Mutating a minibinder against an actinomycete response regulator

The target was a response regulator transcription factor from Actinomycetes, possibly a single domain of it: MLAPSVTRRVIANFSHQDTAARPAPRLVGLTRREQEVLVLIAKGLSNAEIADHLVISLPTVKTHVSSLLSKLNARDRAQLVIVAYESGIAERGMPRA

The starting binder was an 84-residue miniprotein: SNEREAIIAIADEAIDFVEMLIKNGKKPPRDLLDILRTIKELAEEGIISKEEVIKKIKKKYGDKLSPKDLKLVIAIINAIFNDQ

Predicted complex (target, then binder):
């Protein structure tokens, strides 16, 4: 049985090679909707634009952004963009629905 | 102004975040730290228009960045200026 830290490092390396079917280790714990919001943030959309795109309320988008900041240890939106690119989710695009 | 100060603070924290990523073995796009520092410097000089910042960054770095890295930089600028 591998130590937890060794396991996380190995998974991260494989995730760089095959990220289409599963989230990168840093993205573990994000809901599908949170992943969709993160992708749109990485594309440069504002909260209002995200709300329009996903057909949800602005307060709901703000709740998702707050959750992303917490789950990804990001202090602000700019850091969420950086995480999205580092994880590869910005390149894969948004999951279907 | 409070807007200028907010932009400077966000840029500062992004610089620290990227430095932490590098320290932890990640390899962000080349020039990303320099670009973030330039954004901070522009804000310190009072240049806080998103469109003007994008124009100046593209002029200084556009030929050095892959299309993918340029998209990242534009998305970061949008995030800094879209009021968190």
């Amino acid at each position: 049985m591998l130590a937890p830290s060794v396991t996380r490092r190995v998974i991260a390396n494989f995730s760089h090679q095959d990220t289409a079917a599963r989230p990168a280790p840093r993205l573990v714990g994000l809901t599908r909707r949170e992943q969709e919001v993160l992708v749109l943030i990485a594309k440069g959309l504002s909260n209002a634009e995200i709300a329009d795109h996903l057909v949800i309320s602005l307060p709901t988008v703000k709740t998702h952004v707050s959750s992303l900041l917490s789950k990804l240890n990001a202090r602000d939106r700019a850091q969420l963009v950086i995480v999205a690119y580092e994880s590869g989710i910005a390149e894969r695009g948004m999951p279907r629905a | 102004s409070n807007e200028r100060e907010a932009i400077i603070a966000i840029a500062d924290e992004a610089i620290d975040f990227v430095e932490m990523l590098i320290k932890n073995g990640k390899k962000p796009p080349r020039d990303l730290l320099d670009i973030l520092r330039t954004i901070k410097e522009l804000a310190e000089e009072g240049i806080i228009s998103k469109e003007e910042v994008i124009k100046k960054i593209k002029k200084k770095y556009g030929d050095k960045l892959s299309p993918k890295d340029l998209k990242l930089v534009i998305a970061i600028i949008n995030a800094i200026f879209n009021d968190q």

The site was mostly helical, combining the target's hydrophobic Ala78, Val81, Ile82, Val83 and Tyr85 with its polar Arg75, Asp76, Arg77, Gln79, Glu86 and Glu91. The binder faced it chiefly with helices 1 and 4. All structures and binding changes here were computational predictions, not laboratory observations. Every mutation was in the binder, and each mutant was built from and compared with the incumbent, the best design up to that point.

Mutant 1 combined Phe17Gly and Lys26Arg. Phe17, on helix 1, had rested against the target's Gln79, Ile82 and Val83, and Lys26, in a loop, against its Glu86. With these mutations, predicted affinity fell sharply. No reliable complex emerged. Glycine removes the hydrophobic side chain and tends to weaken helices, a plausible but unisolated cause.

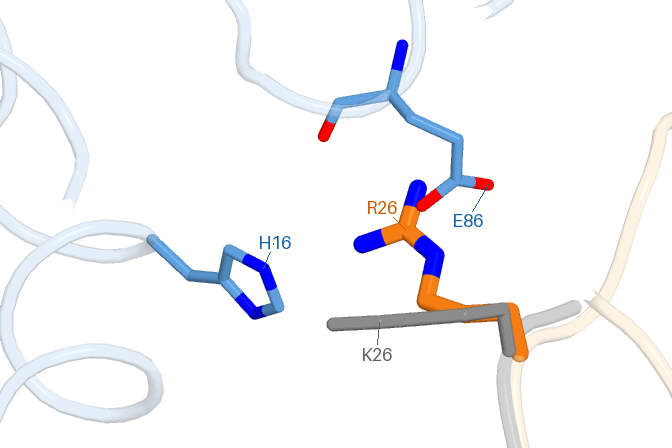
Lys26Arg, overlaid on the incumbent's pose near target His16 and Glu86, with the old side chain gray, the new one orange and target residues blue. Here and below, any dashes link polar atoms that lie close in one sampled model; the discussion ignores those that don't recur across predictions.

Mutant 2 joined Lys26Arg to Lys71Arg and Ala79Thr on helix 4. Lys71 had grazed the target's Tyr85, while Ala79 sat against its Arg77 and Ala78. Versus the incumbent, it was predicted to bind far worse. Its placement was uncertain. Branched threonine may have crowded a space suited to alanine, although Lys26Arg was now common to both losses.

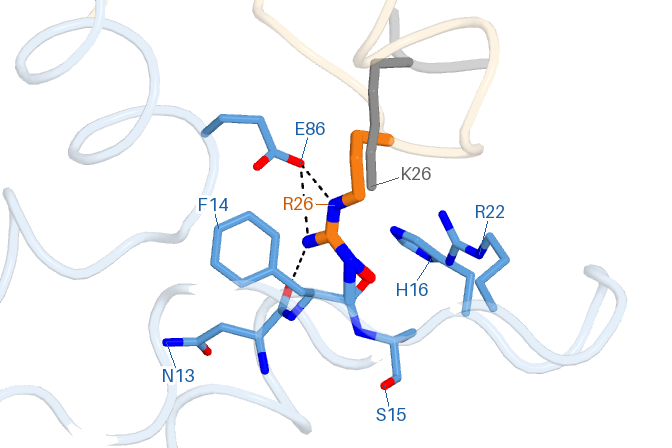
Lys26Arg near target His16, Arg22 and Glu86.

Mutant 3 carried Phe17Tyr, Lys26Glu and Lys27Asp. Phe17 had covered the target's hydrophobic patch, and both lysines lay by its Glu86, Lys27 only marginally. The computed comparison came out far worse, with no dependable pose. Two acids near a target glutamate could have been repelled, and tyrosine's hydroxyl may have been awkward to bury.

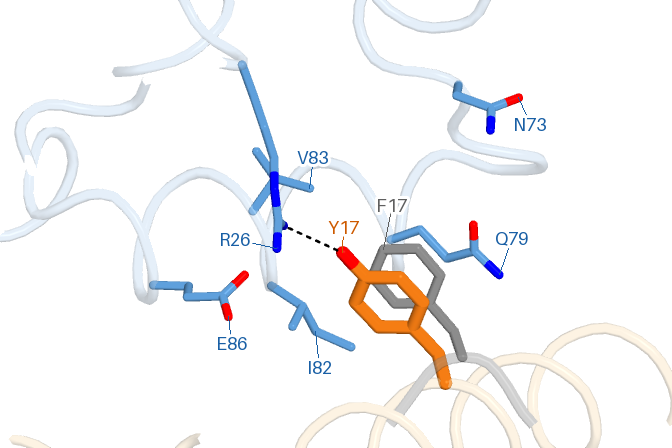
Phe17Tyr beside target Gln79, Ile82 and Val83.

Mutant 4 paired Leu72Phe with Asp83Gln. Leu72, on helix 4, had leaned on the target's Tyr85, while Asp83, in the terminal loop, had no steady partner. In the model, the pair made the binder stickier. Phe72 kept the Tyr85 contact, and Gln83 hydrogen-bonded to the backbone of target Arg77. Glutamine's longer reach and amide donor probably allowed that bond. This mutant became the incumbent.

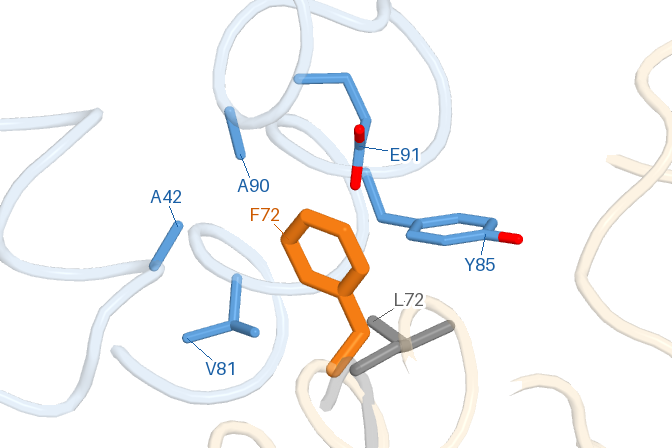
Leu72Phe beside target Val81 and Tyr85.

Mutant 5 introduced Lys26Tyr, Pro29Met and Ile76Val. The loop residues Lys26 and Pro29 had met the target's Glu86 and Tyr85, respectively, and Ile76 on helix 4 its Val81 and Ile82. With these changes, predicted affinity dropped. Tyr26 turned to target Ala24 and Pro25, Met29 retained Tyr85 and added a backbone hydrogen bond to Glu86, and Val76 only brushed its partners. Thinner packing or an altered loop could have been responsible.

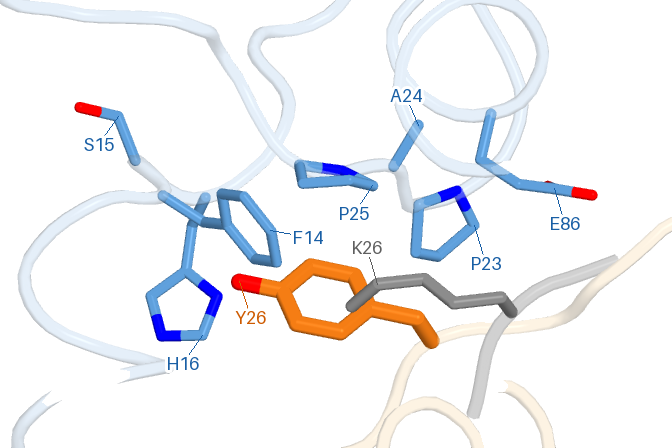
Lys26Tyr near target Ala24, Pro25 and Glu86.

Mutant 6 made Ile80Thr and Asn82Gln, where helix 4 gave way to the tail. The old residues had lightly touched the target's Ala78 and Arg77, respectively. Against the incumbent, modelled binding was weaker. Thr80 stayed peripheral. Gln82 hydrogen-bonded to target Arg77 and the Gly44 backbone and lay against Ser46, but binder Gln83 lost its bond to Arg77. The new bonds may have displaced a more useful one.

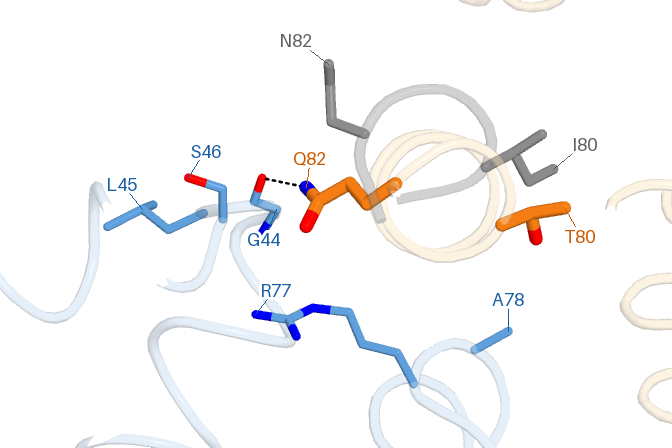
Asn82Gln and Ile80Thr near target Gly44, Ser46, Arg77 and Ala78.

Mutant 7 combined Glu13Lys and Asp69Gln. Glu13, on helix 1, had a salt bridge to target Arg75 and a backbone hydrogen bond to Gln79, but sat near the like-charged Asp76. Asp69, on helix 4, had hydrogen-bonded to target Tyr85. The prediction favored the incumbent. Both new residues made only glancing contact, binder Lys68 stopped packing against target Glu91, and Gln83 lost its bond. Reversing the charge probably exchanged a conflict with Asp76 for one with Arg75.

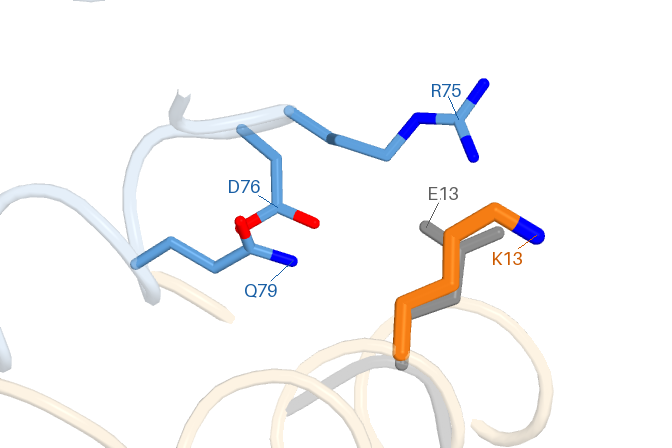
Glu13Lys beside target Arg75, Asp76 and Gln79.

Mutant 8 coupled Lys26Tyr with Ile76Gln, replacing residues that had touched the target's Glu86 and its Val81 and Ile82, respectively. The modelled binder became much less sticky. It docked differently, with Tyr26 on target Phe14 and Gln76 on Asn13 and Phe14. A polar amide presumably suited the original hydrophobic patch poorly.

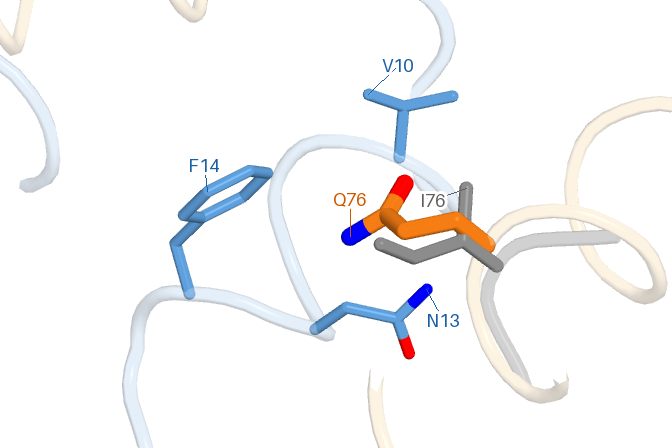
Ile76Gln near target Asn13 and Phe14, with the old binder superimposed on the mutant's pose.

Mutant 9 brought together Glu13Lys and Phe17Trp, altering the salt bridge to target Arg75 and the ring over Gln79, Ile82 and Val83. With this pair, computed affinity fell steeply. Lys13 scarcely engaged the target, whereas Trp17 kept the old contacts and reached target Asn73. The lost salt bridge may have contributed, but the contacts did not explain the size of the drop.

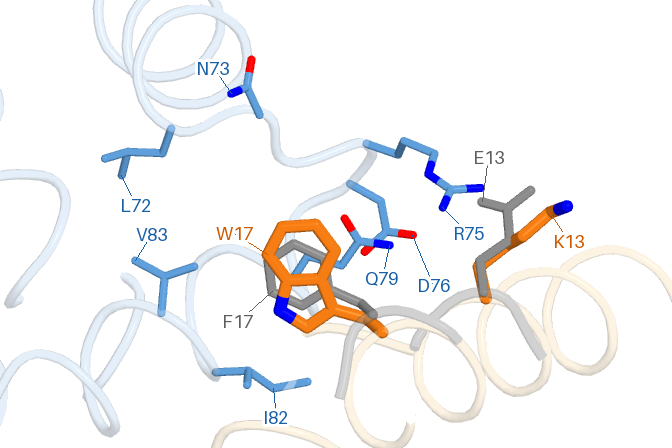
Phe17Trp and Glu13Lys near target Asn73, Arg75, Gln79 and Ile82.

Mutant 10 shrank two helix 4 residues through Phe72Leu and Ile76Val. They had rested on the target's Tyr85 and its Val81 and Ile82, respectively. It was predicted to bind about as well as the incumbent, which stayed. Leu72 held Tyr85, and Val76 held Val81 alone. Smaller hydrophobic residues thus seemed tolerable, pointing toward Gln83 for mutant 4's gain and the loop mutations for mutant 5's loss.

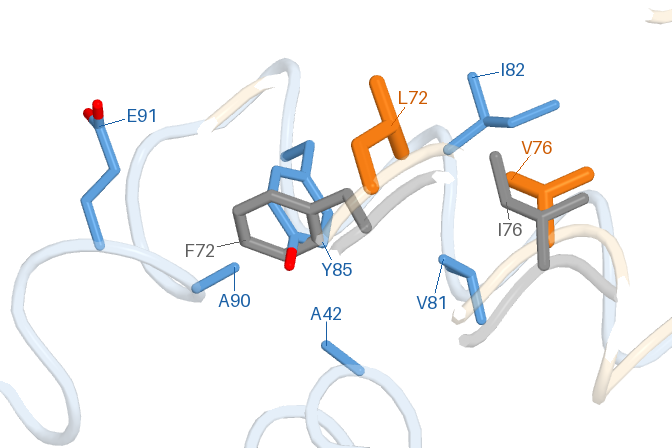
Phe72Leu and Ile76Val beside target Val81, Ile82 and Tyr85.

Mutant 11 carried Leu21Phe, Ala75Ile and Gln84Pro. All three old residues had made light contact: Leu21 on helix 1 with target Arg26 and Ile82, Ala75 on helix 4 with Ala42, Gly44 and Val81, and terminal Gln84 around Asn47. The computed verdict was worse. Phe21 packed against target Ile82 and Ile75 against Ala42, Lys43, Gly44 and Val81, but Pro84 had no steady partner, the binder shifted, and Gln83's bond disappeared. Added bulk may have pushed the binder out of register.

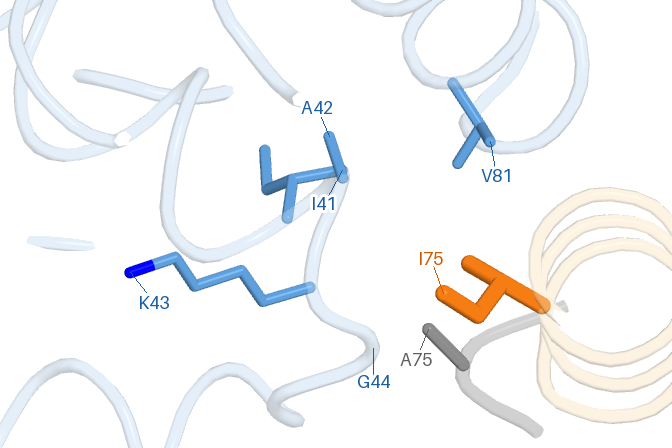
Ala75Ile near target Ala42, Lys43, Gly44 and Val81.

Mutant 12 combined Phe17Trp and Ala75Arg. Phe17 had covered target Gln79, Ile82 and Val83, and Ala75 had skimmed Ala42, Gly44 and Val81. The pair left the binder far less sticky in the prediction. No trustworthy pose was found, perhaps because both helices now presented oversized side chains.

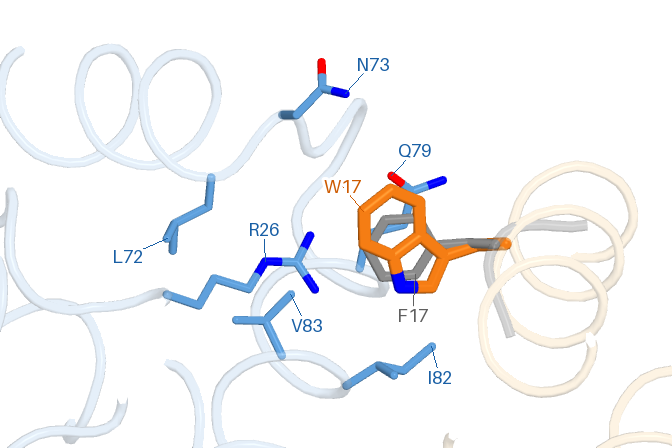
Phe17Trp near target Asn73, Gln79, Ile82 and Val83.

Mutant 13 made Glu13Asn and Asn78Lys. Glu13 had lain between the target's Arg75 and Asp76, while Asn78 on helix 4 had no lasting contact. With these mutations, predicted affinity rose. Asn13 packed against and hydrogen-bonded to target Arg75, and Lys78 reached target Gly44. A neutral amide could plausibly engage arginine without repelling aspartate, though either mutation might have supplied the gain. Both entered the new incumbent.

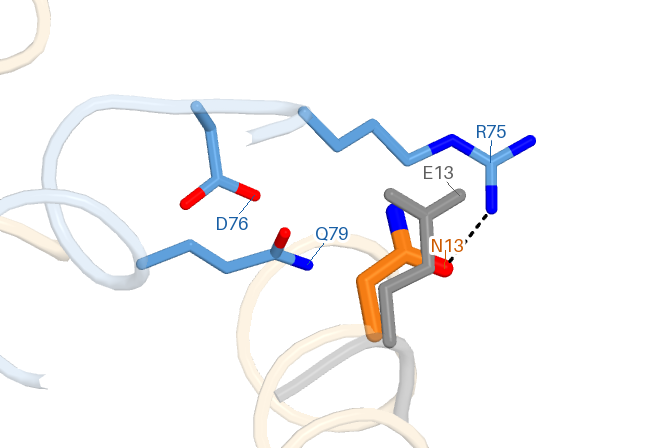
Glu13Asn beside target Arg75, Asp76 and Gln79.

Mutant 14 tried Lys78Ile and Ile80Met, where the old residues had rested on target Gly44 and grazed Ala78, respectively. Modelled binding was about equal to that of the incumbent, which was retained. Both contacts persisted, suggesting that binder position 78 offered packing surface and did not need a charge.

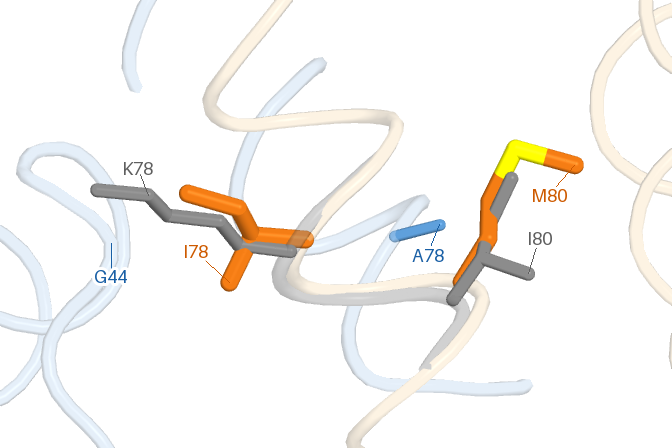
Lys78Ile and Ile80Met beside target Gly44 and Ala78.

Mutant 15 introduced Leu21Phe, Lys68Phe and Ala79Arg. Leu21 had brushed the target's Arg26, Ile82 and Glu86, Lys68 on helix 4 had a salt bridge to its Glu91, and Ala79 sat against its Arg77 and Ala78. The calculation placed this mutant far below the incumbent, without a credible pose. Phenylalanine could not preserve the salt bridge, and a long cation beside target Arg77 probably added crowding and repulsion.

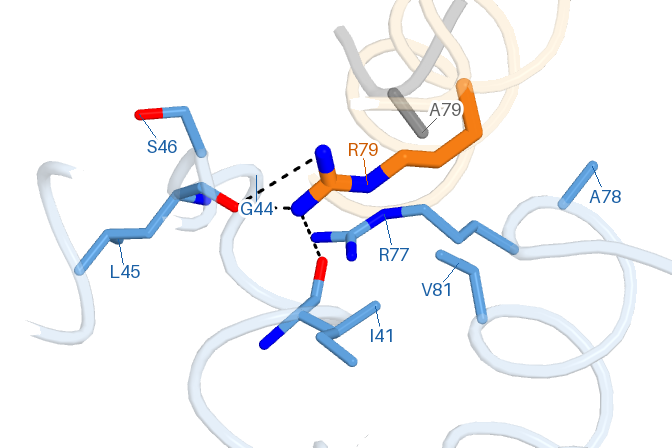
Ala79Arg near target Arg77, Ala78 and Val81.

Mutant 16 paired Ala14His with Lys78Ser. Ala14, on helix 1, had just touched target Gln79 and Ile82, and Lys78 had lain on Gly44. Predicted stickiness was greatly reduced. The complex could not be placed reliably. Histidine may have been too bulky for the gap, while serine may have been too short to reach Gly44.

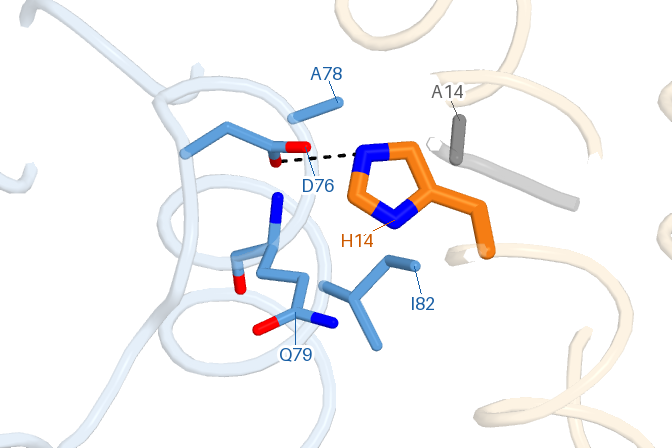
Ala14His near target Ala78, Gln79 and Ile82.

Mutant 17 combined Phe17Leu, Lys26Ala and Phe72Leu. Phe17 had contacted target Gln79, Ile82 and Val83, Lys26 now only grazed Glu86, and Phe72 had spread across Val81, Ile82 and Tyr85. Predicted affinity stayed about where it was, as did the incumbent. Leu17 gave up Val83, Ala26 remained marginal, and Leu72 kept only Tyr85. Meanwhile, binder Ile10 packed against target Asp76 and Asn13 hydrogen-bonded to it, possibly offsetting the lost packing.

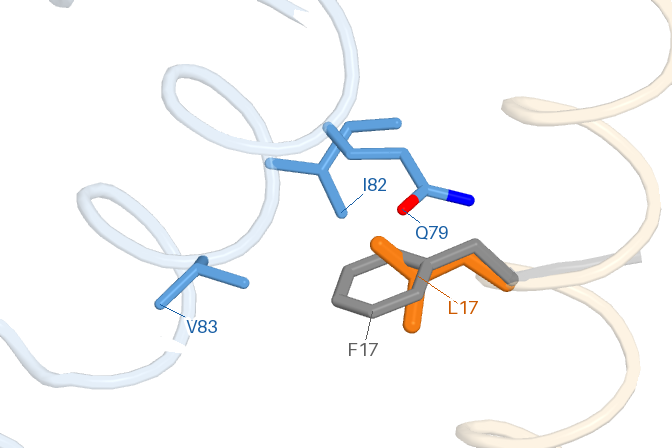
Phe17Leu beside target Gln79, Ile82 and Val83, with the old binder superimposed on the mutant's pose.

Mutant 18 joined Phe17Leu to Asn24Lys and Gln84Asn. Phe17 had covered the same patch, Asn24 on helix 1 had no steady partner, and Gln84 had a backbone-to-backbone hydrogen bond with target Asn47. Versus the incumbent, it was predicted to bind better. Leu17 packed against target Gln79 and Ile82, Lys24 remained unengaged, and Asn84 kept the backbone bond. Binder Asn13 gained contacts with target Asp76 and Gln79, and binder Asp16 formed a salt bridge with Arg75. Leucine may have let helix 1 settle more favorably, although mutant 17 showed that it did not guarantee a gain. All three mutations were kept.

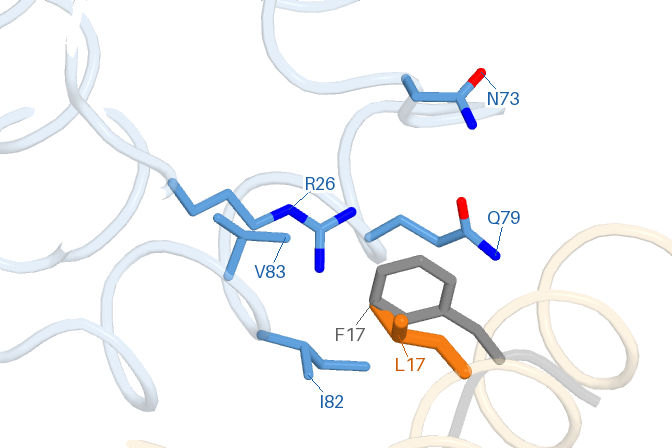
Phe17Leu near target Gln79, Ile82 and Val83.

Mutant 18 was the best design overall, with a confidently modelled interface and far better predicted binding than the start. It carried Glu13Asn, Phe17Leu, Asn24Lys, Leu72Phe, Asn78Lys, Asp83Gln and Gln84Asn: SNEREAIIAIADNAIDLVEMLIKKGKKPPRDLLDILRTIKELAEEGIISKEEVIKKIKKKYGDKLSPKDLKFVIAIIKAIFNQN

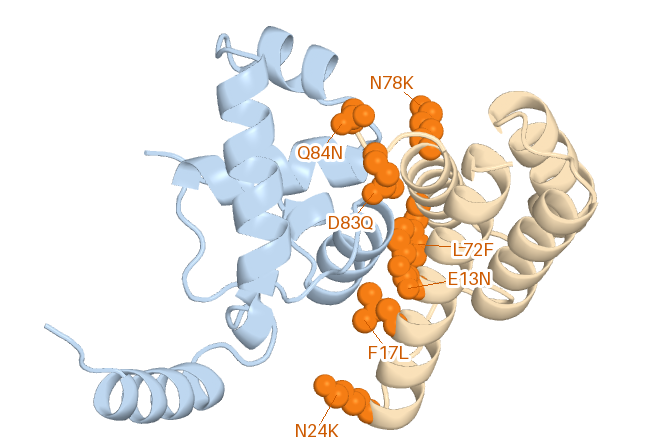
The final complex, with the target pale blue, the binder pale orange and side chains differing from the start as orange spheres.

For this target, the predictions favored moderate hydrophobic side chains over its Val81, Ile82 and Tyr85: leucine at binder position 17, valine at 18, phenylalanine or leucine at 72, and isoleucine or valine at 76. Around them, they favored neutral Asn13 between the target's Arg75 and Asp76, Asp16 paired with its Arg75, Lys68 with its Glu91, and Asp69 with its Tyr85. Lysine or isoleucine at binder position 78 covered target Gly44, and Gln83 fastened the tail to the backbone of target Arg77.

The predictions disfavored designs that enlarged the binder's alanines at 14, 75 or 79, put lysine at 13, glycine or a larger aromatic at 17, or glutamine at 76, or disrupted Gln83's hydrogen bond. Arginine, glutamate and tyrosine at 26 also appeared only in losing designs. Because mutations always came in groups, these preferences remained inferences, but extra contacts were repeatedly not enough when they disturbed the existing fit.